Side-chain edits to a minibinder against an AraC-type sugar-binding domain

The binder covered the exposed edge of a target β-strand, an adjoining hollow lined with aromatic and polar side chains, and parts of the nearby loops. The target was an AraC-type arabinose-binding/dimerisation domain-containing protein from Bacillota, and the binder had 78 residues. All structures and binding outcomes here were computed, and none was measured.

Target sequence: MQELIFSVFPNENFVDLGLYQYGWEQCEPSHSYGPAARNHYLFHYVISGTGTLMADDSNGNTQTYQVKSGQGFMLFPGQITTYSADHDLPWEYVWVEFDGLRAKGAVELAGLSMNQPIYHARSKDLRENMMNEMMYLVEHRDMPPPASDRTRIFIPGFSNPFHHPYVRPEDGPSP

Starting binder sequence: MRRFVLDEEEFREFLRLLKERRPPSPRLQSLANVRRAVVYVIDDDFGPLFKMDLTTRSGRRIMMGMPGDDAALEFLER

This is the structural model for those sequences.
């Protein structure tokens, strides 16, 4: 398994991998999104609780997945999806929505597709690393001052071999 | 870092402005039940970032971030 962290770029002048939005939520019981489609990749990582994803596969057939703590799910551009938190054990999850020239390749390298949208961390170390990287984006009290250059996305199956929080745009593919 | 506290009515207007400059977003549409928001404007090398700490009517928390835009920023600064 290769580990790589991509820089998140707040505007679309850098086309390698761009952030649309990210967050963390304590879902209400039975909280539901969809049916809907979007033009970006959207990855959720489940911290606690359980729920369901209904998502079209590559043939257009709707598949249903149970998703719980330690797993994640990827929504793909143009895919019609509905996901719902359980009534009794609603999700707590983090998410990142992104696109860019490198997004498809990164998602494929992580082993995810419309036919296999469920991420399952293979070890306790990978689960902890995923949690730490996703939560870094959403921490409010630890957010650096306005001059900070610490922004990143962690995509499943990738981790950063670098120890600094920023990857310069010139390190991306082009031309 | 600049910090803005919005009540429910103020957040509803802020949310409307966010939606005008962006493709339709199920996530943004789901925020109708927010009663209070704290919005941080964070400047980084690639422009302003909005980070929001949201509290729903039931008391649950949502924390989210997205690239900022000029219209929503002007609303916060008025």
């Amino acid at each position: 398994m290769q580990e790589l962290i991509f820089s998140v770029f707040p505007n679309e002048n850098f086309v390698d991998l761009g952030l649309y939005q990210y967050g963390w939520e304590q879902c209400e019981p039975s909280h539901s999104y969809g049916p809907a489609a979007r033009n970006h990749y959207l990855f959720h990582y489940v911290i606690s609780g359980t729920g369901t994803l209904m998502a079209d596969d590559s043939n257009g057939n709707t598949q249903t997945y149970q998703v719980k703590s330690g797993q994640g799910f990827m929504l793909f551009p143009g895919q019609i999806t509905t996901y719902s938190a359980d009534h009794d054990l609603p999700w707590e999850y983090v998410w990142v929505e992104f696109d860019g020239l490198r997004a498809k390749g990164a998602v494929e390298l992580a082993g995810l597709s419309m036919n296999q949208p469920i991420y399952h961390a293979r070890s306790k170390d990978l689960r902890e690393n995923m949690m730490n990287e996703m939560m870094y984006l959403v921490e409010h009290r630890d957010m650096p001052p306005p001059a900070s250059d610490r922004t990143r996305i962690f995509i499943p199956g990738f981790s950063n071999p670098f120890h600094h929080p920023y990857v310069r745009p010139e390190d991306g593919p082009s031309p | 870092m600049r910090r803005f506290v919005l009540d429910e009515e103020e957040f509803r207007e802020f949310l409307r402005l966010l939606k005008e400059r962006r493709p339709p977003s199920p996530r943004l549409q789901s925020l109708a039940n927010v009663r209070r928001a704290v919005v941080y404007v964070i400047d980084d090398d690639f422009g302003p970032l909005f980070k929001m700490d949201l509290t729903t009517r039931s008391g649950r928390r949502i924390m989210m971030g997205m690239p900022g835009d000029d219209a929503a920023l002007e609303f916060l600064e008025r």

At the start, the binder's fourth strand paired with the target's edge strand through backbone hydrogen bonds from Arg61, Met63 and Gly65 to target Gln26, Trp24 and Tyr22, respectively. Binder Arg27 reached from the second helix into the hollow. Each design was made from, and compared with, the running best, initially this starting binder.

Changing leucine 49 to valine and arginine 61 to glutamine was predicted to impair binding. Binder Arg61 had lain against target Trp24 and hydrogen-bonded to Gln26. The binder now docked differently, with Gln61 only grazing target Met1 and Glu3, while position 49 remained marginal. Losing the strand contacts probably mattered, although neither edit was tested alone.

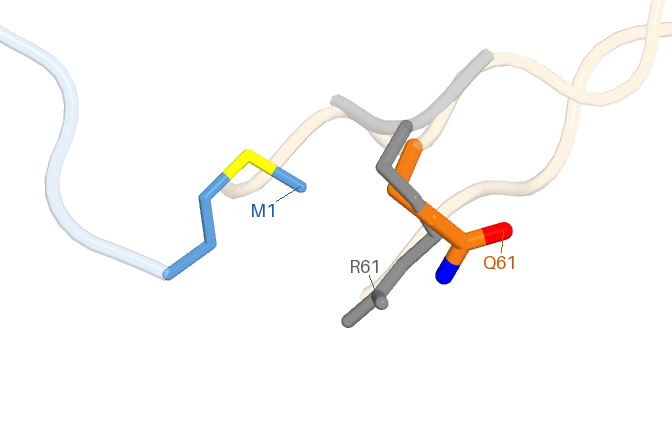
Arginine 61 to glutamine near target Met1, with the old binder laid onto the new pose; old side chains are gray, new ones orange and target residues blue. Here and below, any dashes link polar atoms that lie close in one sampled model; the discussion ignores those that don't recur across predictions.

Proline 26 to tyrosine, together with lysine 51 to arginine, was predicted to be tolerated. In a shifted pose, binder position 26 traded target Ala36 for Tyr33 and Arg38, and position 51 traded contact with target Met143 for a hydrogen bond to the Val138 backbone. The exchanges apparently balanced, and the starting binder remained the running best.

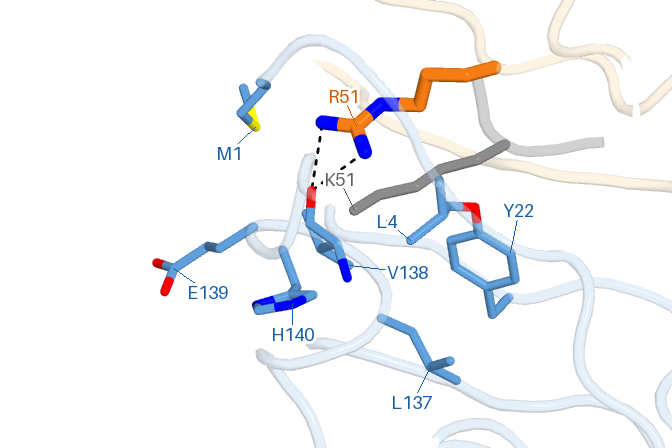
Lysine 51 to arginine, with target Tyr22, Leu137, Val138 and His140.

Predicted binding was weaker after the single edit of glycine 65 to serine. Binder Ser65 kept the backbone hydrogen bond to target Tyr22 and added contact with that residue, but the pose moved. Even a small side chain may have crowded the paired strands.

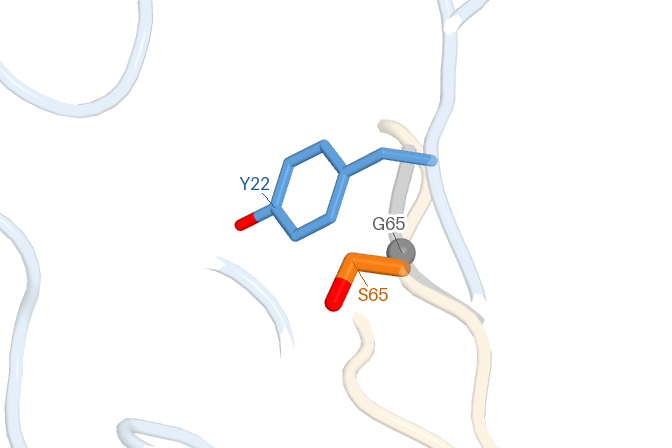
Glycine 65 to serine, with target Tyr22.

A design combining methionine 63 to phenylalanine with glycine 65 to serine was also predicted to bind worse. Both binder residues kept their backbone bonds, and Phe63 lay against target Tyr22, Val138 and Arg141 instead of Trp24. Binder Arg27 lost its hydrogen bond to target Tyr33 as the pose shifted. Since the serine alone had been unfavorable, the phenylalanine's own effect was unclear.

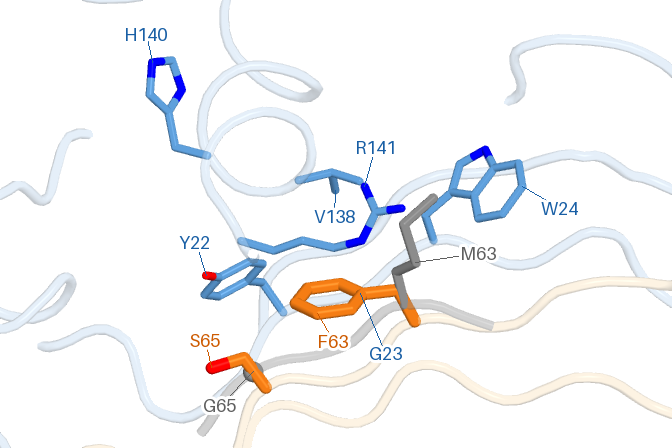
Methionine 63 to phenylalanine and glycine 65 to serine, with target Tyr22, Trp24, Val138 and Arg141.

Serine 25 to tryptophan with glycine 65 to phenylalanine was predicted to be damaging. Binder Trp25 reached target Gln21, where the serine had made no lasting contact, and Phe65 rested on target Tyr22 and Arg141. The pose again moved. Every design with a side chain at position 65 had now fared worse, suggesting that glycine let the strands sit best.

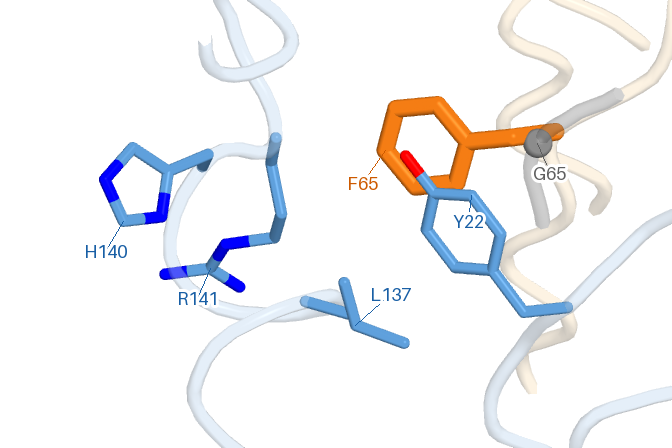
Glycine 65 to phenylalanine, with target Tyr22, Leu137, His140 and Arg141.

Predicted binding was essentially unchanged by arginine 27 to lysine and isoleucine 62 to tryptophan. Binder Arg27 had formed a salt bridge with target Glu25, hydrogen-bonded to Tyr33 and His44, and lain against Tyr33 and Trp95. Lys27, also long and positive, kept the salt bridge and ring contacts while bonding to His44, Tyr83 and Tyr93. Binder Trp62 added target Tyr33 and Trp95 to the isoleucine's contact with Glu25, but the pair brought no net gain.

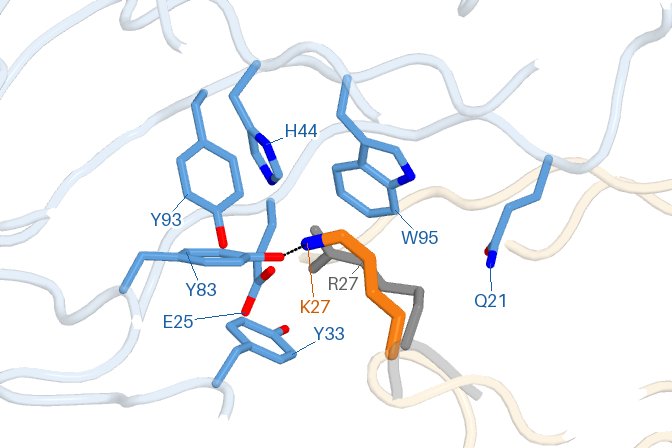
Arginine 27 to lysine, with target Glu25, Tyr33, His44, Tyr83, Tyr93 and Trp95.

Arginine 27 to tyrosine, paired with isoleucine 42 to alanine, was predicted to be tolerated. Binder Tyr27 gave up the salt bridge but nestled against target Leu42, His44 and Trp95 and hydrogen-bonded to His44 and Tyr83. Binder Ala42 lost only glancing contacts with target Pro144 and Pro146. A positive charge thus seemed dispensable in the hollow if the side chain fitted and found polar partners.

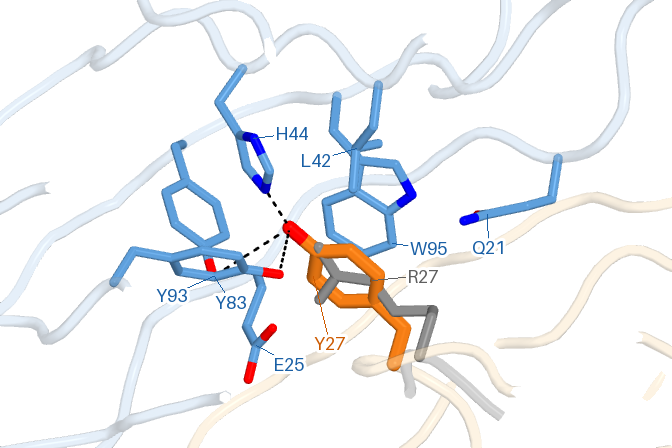
Arginine 27 to tyrosine, with target Glu25, Leu42, His44, Tyr83 and Trp95.

With proline 26 to tryptophan and serine 58 to aspartate, predicted binding was far weaker. Binder Pro26 had touched target Ala36 and Ser58 had hydrogen-bonded to target Glu28, but the variant could not be placed reliably. Repulsion between the aspartate and Glu28, or the tryptophan's bulk, could have been responsible.

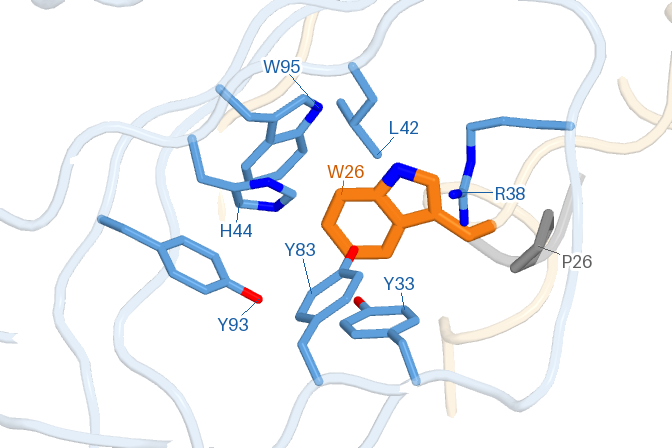
Proline 26 to tryptophan, with the variant laid onto the earlier pose, near target Tyr33, Arg38 and Trp95.

Arginine 27 to tryptophan alone was predicted to impair binding severely. Binder Trp27 touched target Gln21 and hydrogen-bonded to Glu97, abandoning all the arginine's partners. Further away, binder Arg61 lost its backbone pairing with target Gln26, and Thr56 lost its bond to target Glu28. Because tyrosine had been accommodated, the indole's size and shape were a likelier cause than the missing charge.

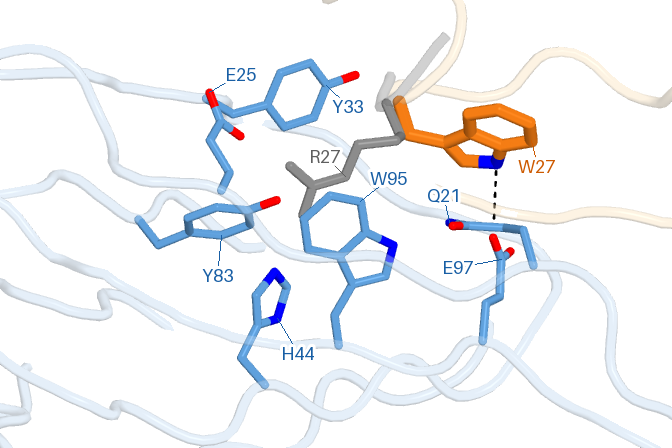
Arginine 27 to tryptophan, with target Gln21, Glu25, Trp95 and Glu97.

Aspartate 44 to threonine and phenylalanine 46 to glutamate were together predicted to improve binding. Binder Phe46 had rested on target Phe9 and Pro10, whereas Glu46 stayed against Phe9 and hydrogen-bonded to Ser7. Binder Thr44 brushed target Phe9, where the aspartate had no stable partner. In the shifted pose, binder Tyr40 met target Arg141, and Lys51 bonded to the backbone of target Leu137 and His140. This reseating may have helped, though neither edit could be credited separately. The design became the running best.

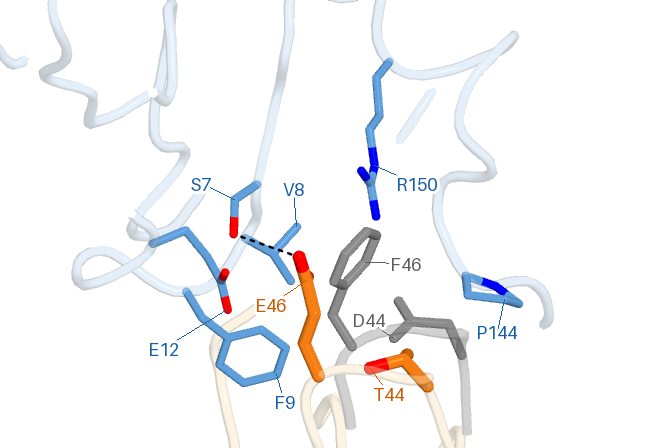
Phenylalanine 46 to glutamate and aspartate 44 to threonine, with the old binder laid onto the new pose, near target Ser7 and Phe9.

Serine 30 to arginine made little difference to predicted binding. Binder Arg30 kept the serine's contact with target Tyr33 and added packing and a hydrogen bond with His31. The cost of ordering a long, flexible side chain may have offset these additions, and the edit was not kept.

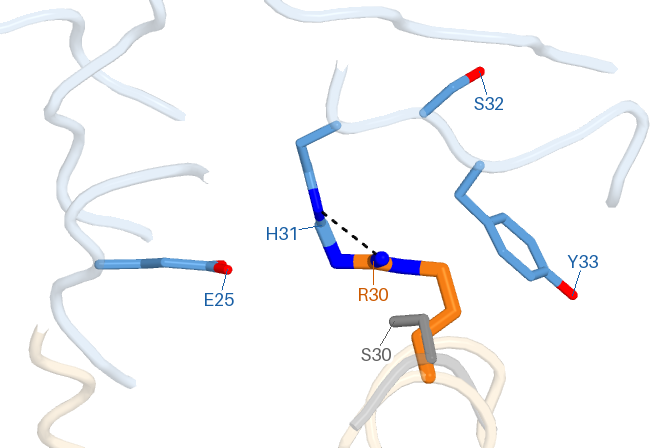
Serine 30 to arginine, with target His31 and Tyr33.

Serine 25 to aspartate was predicted to be advantageous. Binder Ser25 had only skimmed target Gln21, whereas Asp25 hydrogen-bonded to it, and binder Met64 also came to rest against Gln21. A carboxylate suits the amide hydrogens of glutamine, and this pairing apparently outweighed the nearby negative charge of target Glu97. This design became the running best.

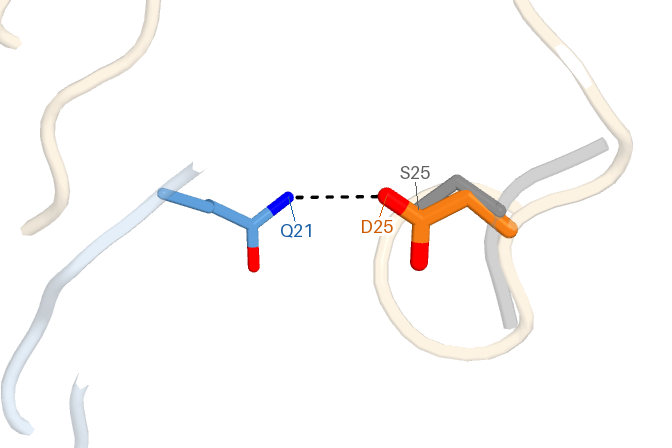
Serine 25 to aspartate, with target Gln21.

The design with aspartate 25 to alanine and leucine 49 to methionine was predicted to bind worse. Binder Ala25 had no lasting target contact, Met64 left target Gln21, and Lys51 lost its bond to target Leu137. Binder Met49 remained peripheral, grazing target Tyr22 and Pro145. The result was consistent with a useful bond from Asp25, without isolating it.

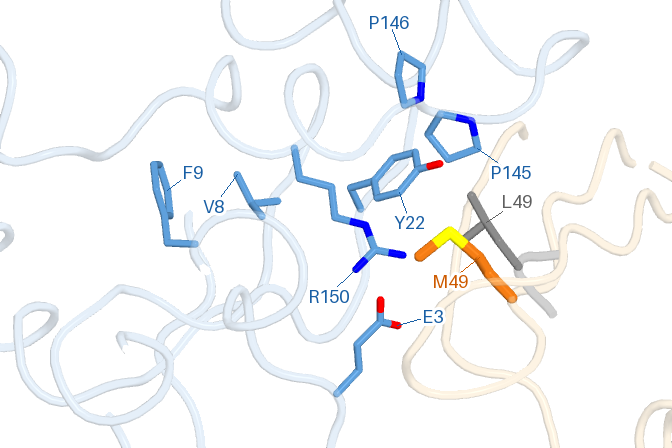
Leucine 49 to methionine, with target Tyr22 and Pro145.

Isoleucine 42 to aspartate with threonine 44 to aspartate left predicted binding about level. Both binder aspartates formed salt bridges with target Arg150, replacing the isoleucine's packing and the threonine's faint contact with Pro145. The cost of stripping water from these charges may have cancelled the gain, and the edits were not carried forward.

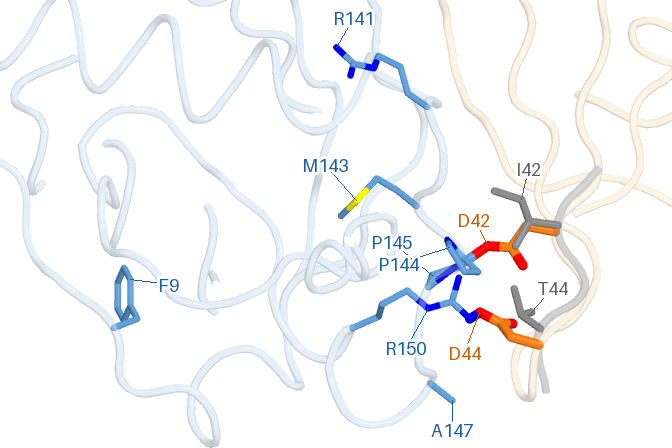
Isoleucine 42 and threonine 44 to aspartate, with target Pro145 and Arg150.

Proline 26 to arginine was predicted to be damaging. Binder Pro26 had by now been lying against target Arg38, whereas Arg26 touched Gly34 and bonded to the Pro35 backbone. Binder Asp25 gained a salt bridge with target Arg38, but Lys51 lost its bond to target Leu137. Tyrosine had been tolerated here in an earlier pair, so a positive charge near Arg38 may have mattered more than losing the proline.

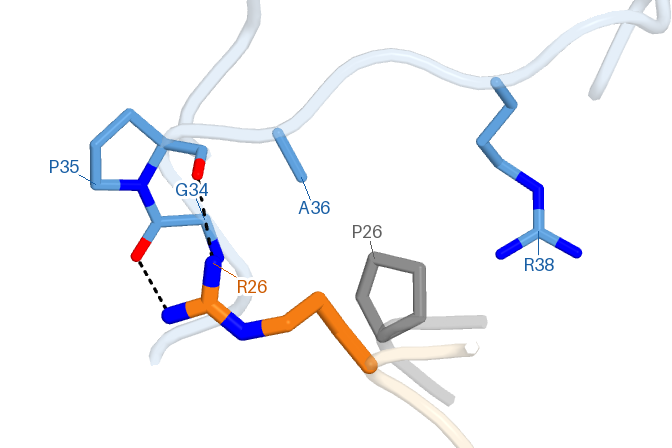
Proline 26 to arginine, with target Gly34, Pro35 and Arg38.

Predicted binding was weaker with isoleucine 42 to asparagine and glycine 68 to leucine. Binder position 42 moved from target Pro145 to Asp142, while position 68 had no persistent target contact before or after. These contacts did not readily explain the loss.

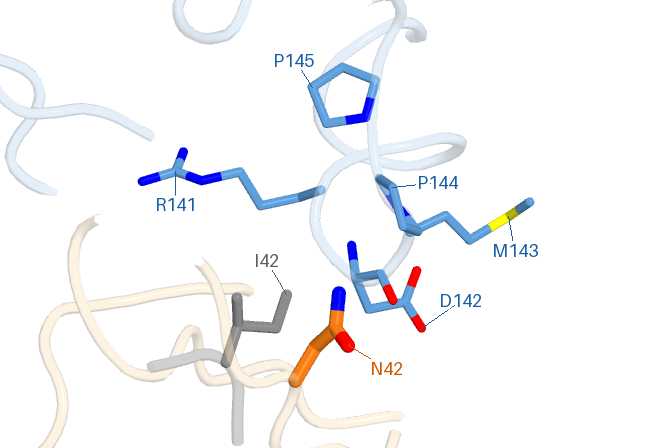
Isoleucine 42 to asparagine, with target Asp142 and Pro145.

The best design overall carried serine 25 to aspartate, aspartate 44 to threonine and phenylalanine 46 to glutamate. It was predicted to bind far better than the starting binder, with a confidently modelled interface in which binder Glu46 now lay against target Ala147.

Final binder sequence: MRRFVLDEEEFREFLRLLKERRPPDPRLQSLANVRRAVVYVIDTDEGPLFKMDLTTRSGRRIMMGMPGDDAALEFLER

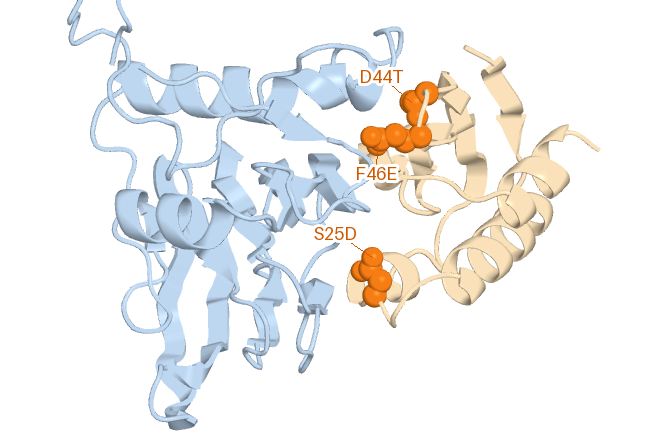
The final complex, with the target pale blue, the binder pale orange and the side chains that differ from the start as orange spheres.

Overall, the predictions favored a binder strand paired with target Tyr22, Trp24 and Gln26, retaining Arg61 and Met63 and having glycine at position 65. For the hollow around target Glu25, His44, Tyr83 and Trp95, they favored a hydrogen-bonding side chain at binder position 27: arginine served, and lysine and tyrosine were tolerated within paired edits. They also favored aspartate at binder position 25 facing target Gln21, and the polar pair Thr44 and Glu46. The best model kept binder Thr56, Ser58 and Arg60 around target Glu28, with binder Lys51 bonded to the backbone of target Leu137 and His140 and binder Asp53 paired with target Arg141. The predictions argued against serine or phenylalanine at binder position 65, tryptophan at 27, arginine at 26, and the combination of Trp26 with Asp58. Additional contacts alone were often not enough to improve predicted binding.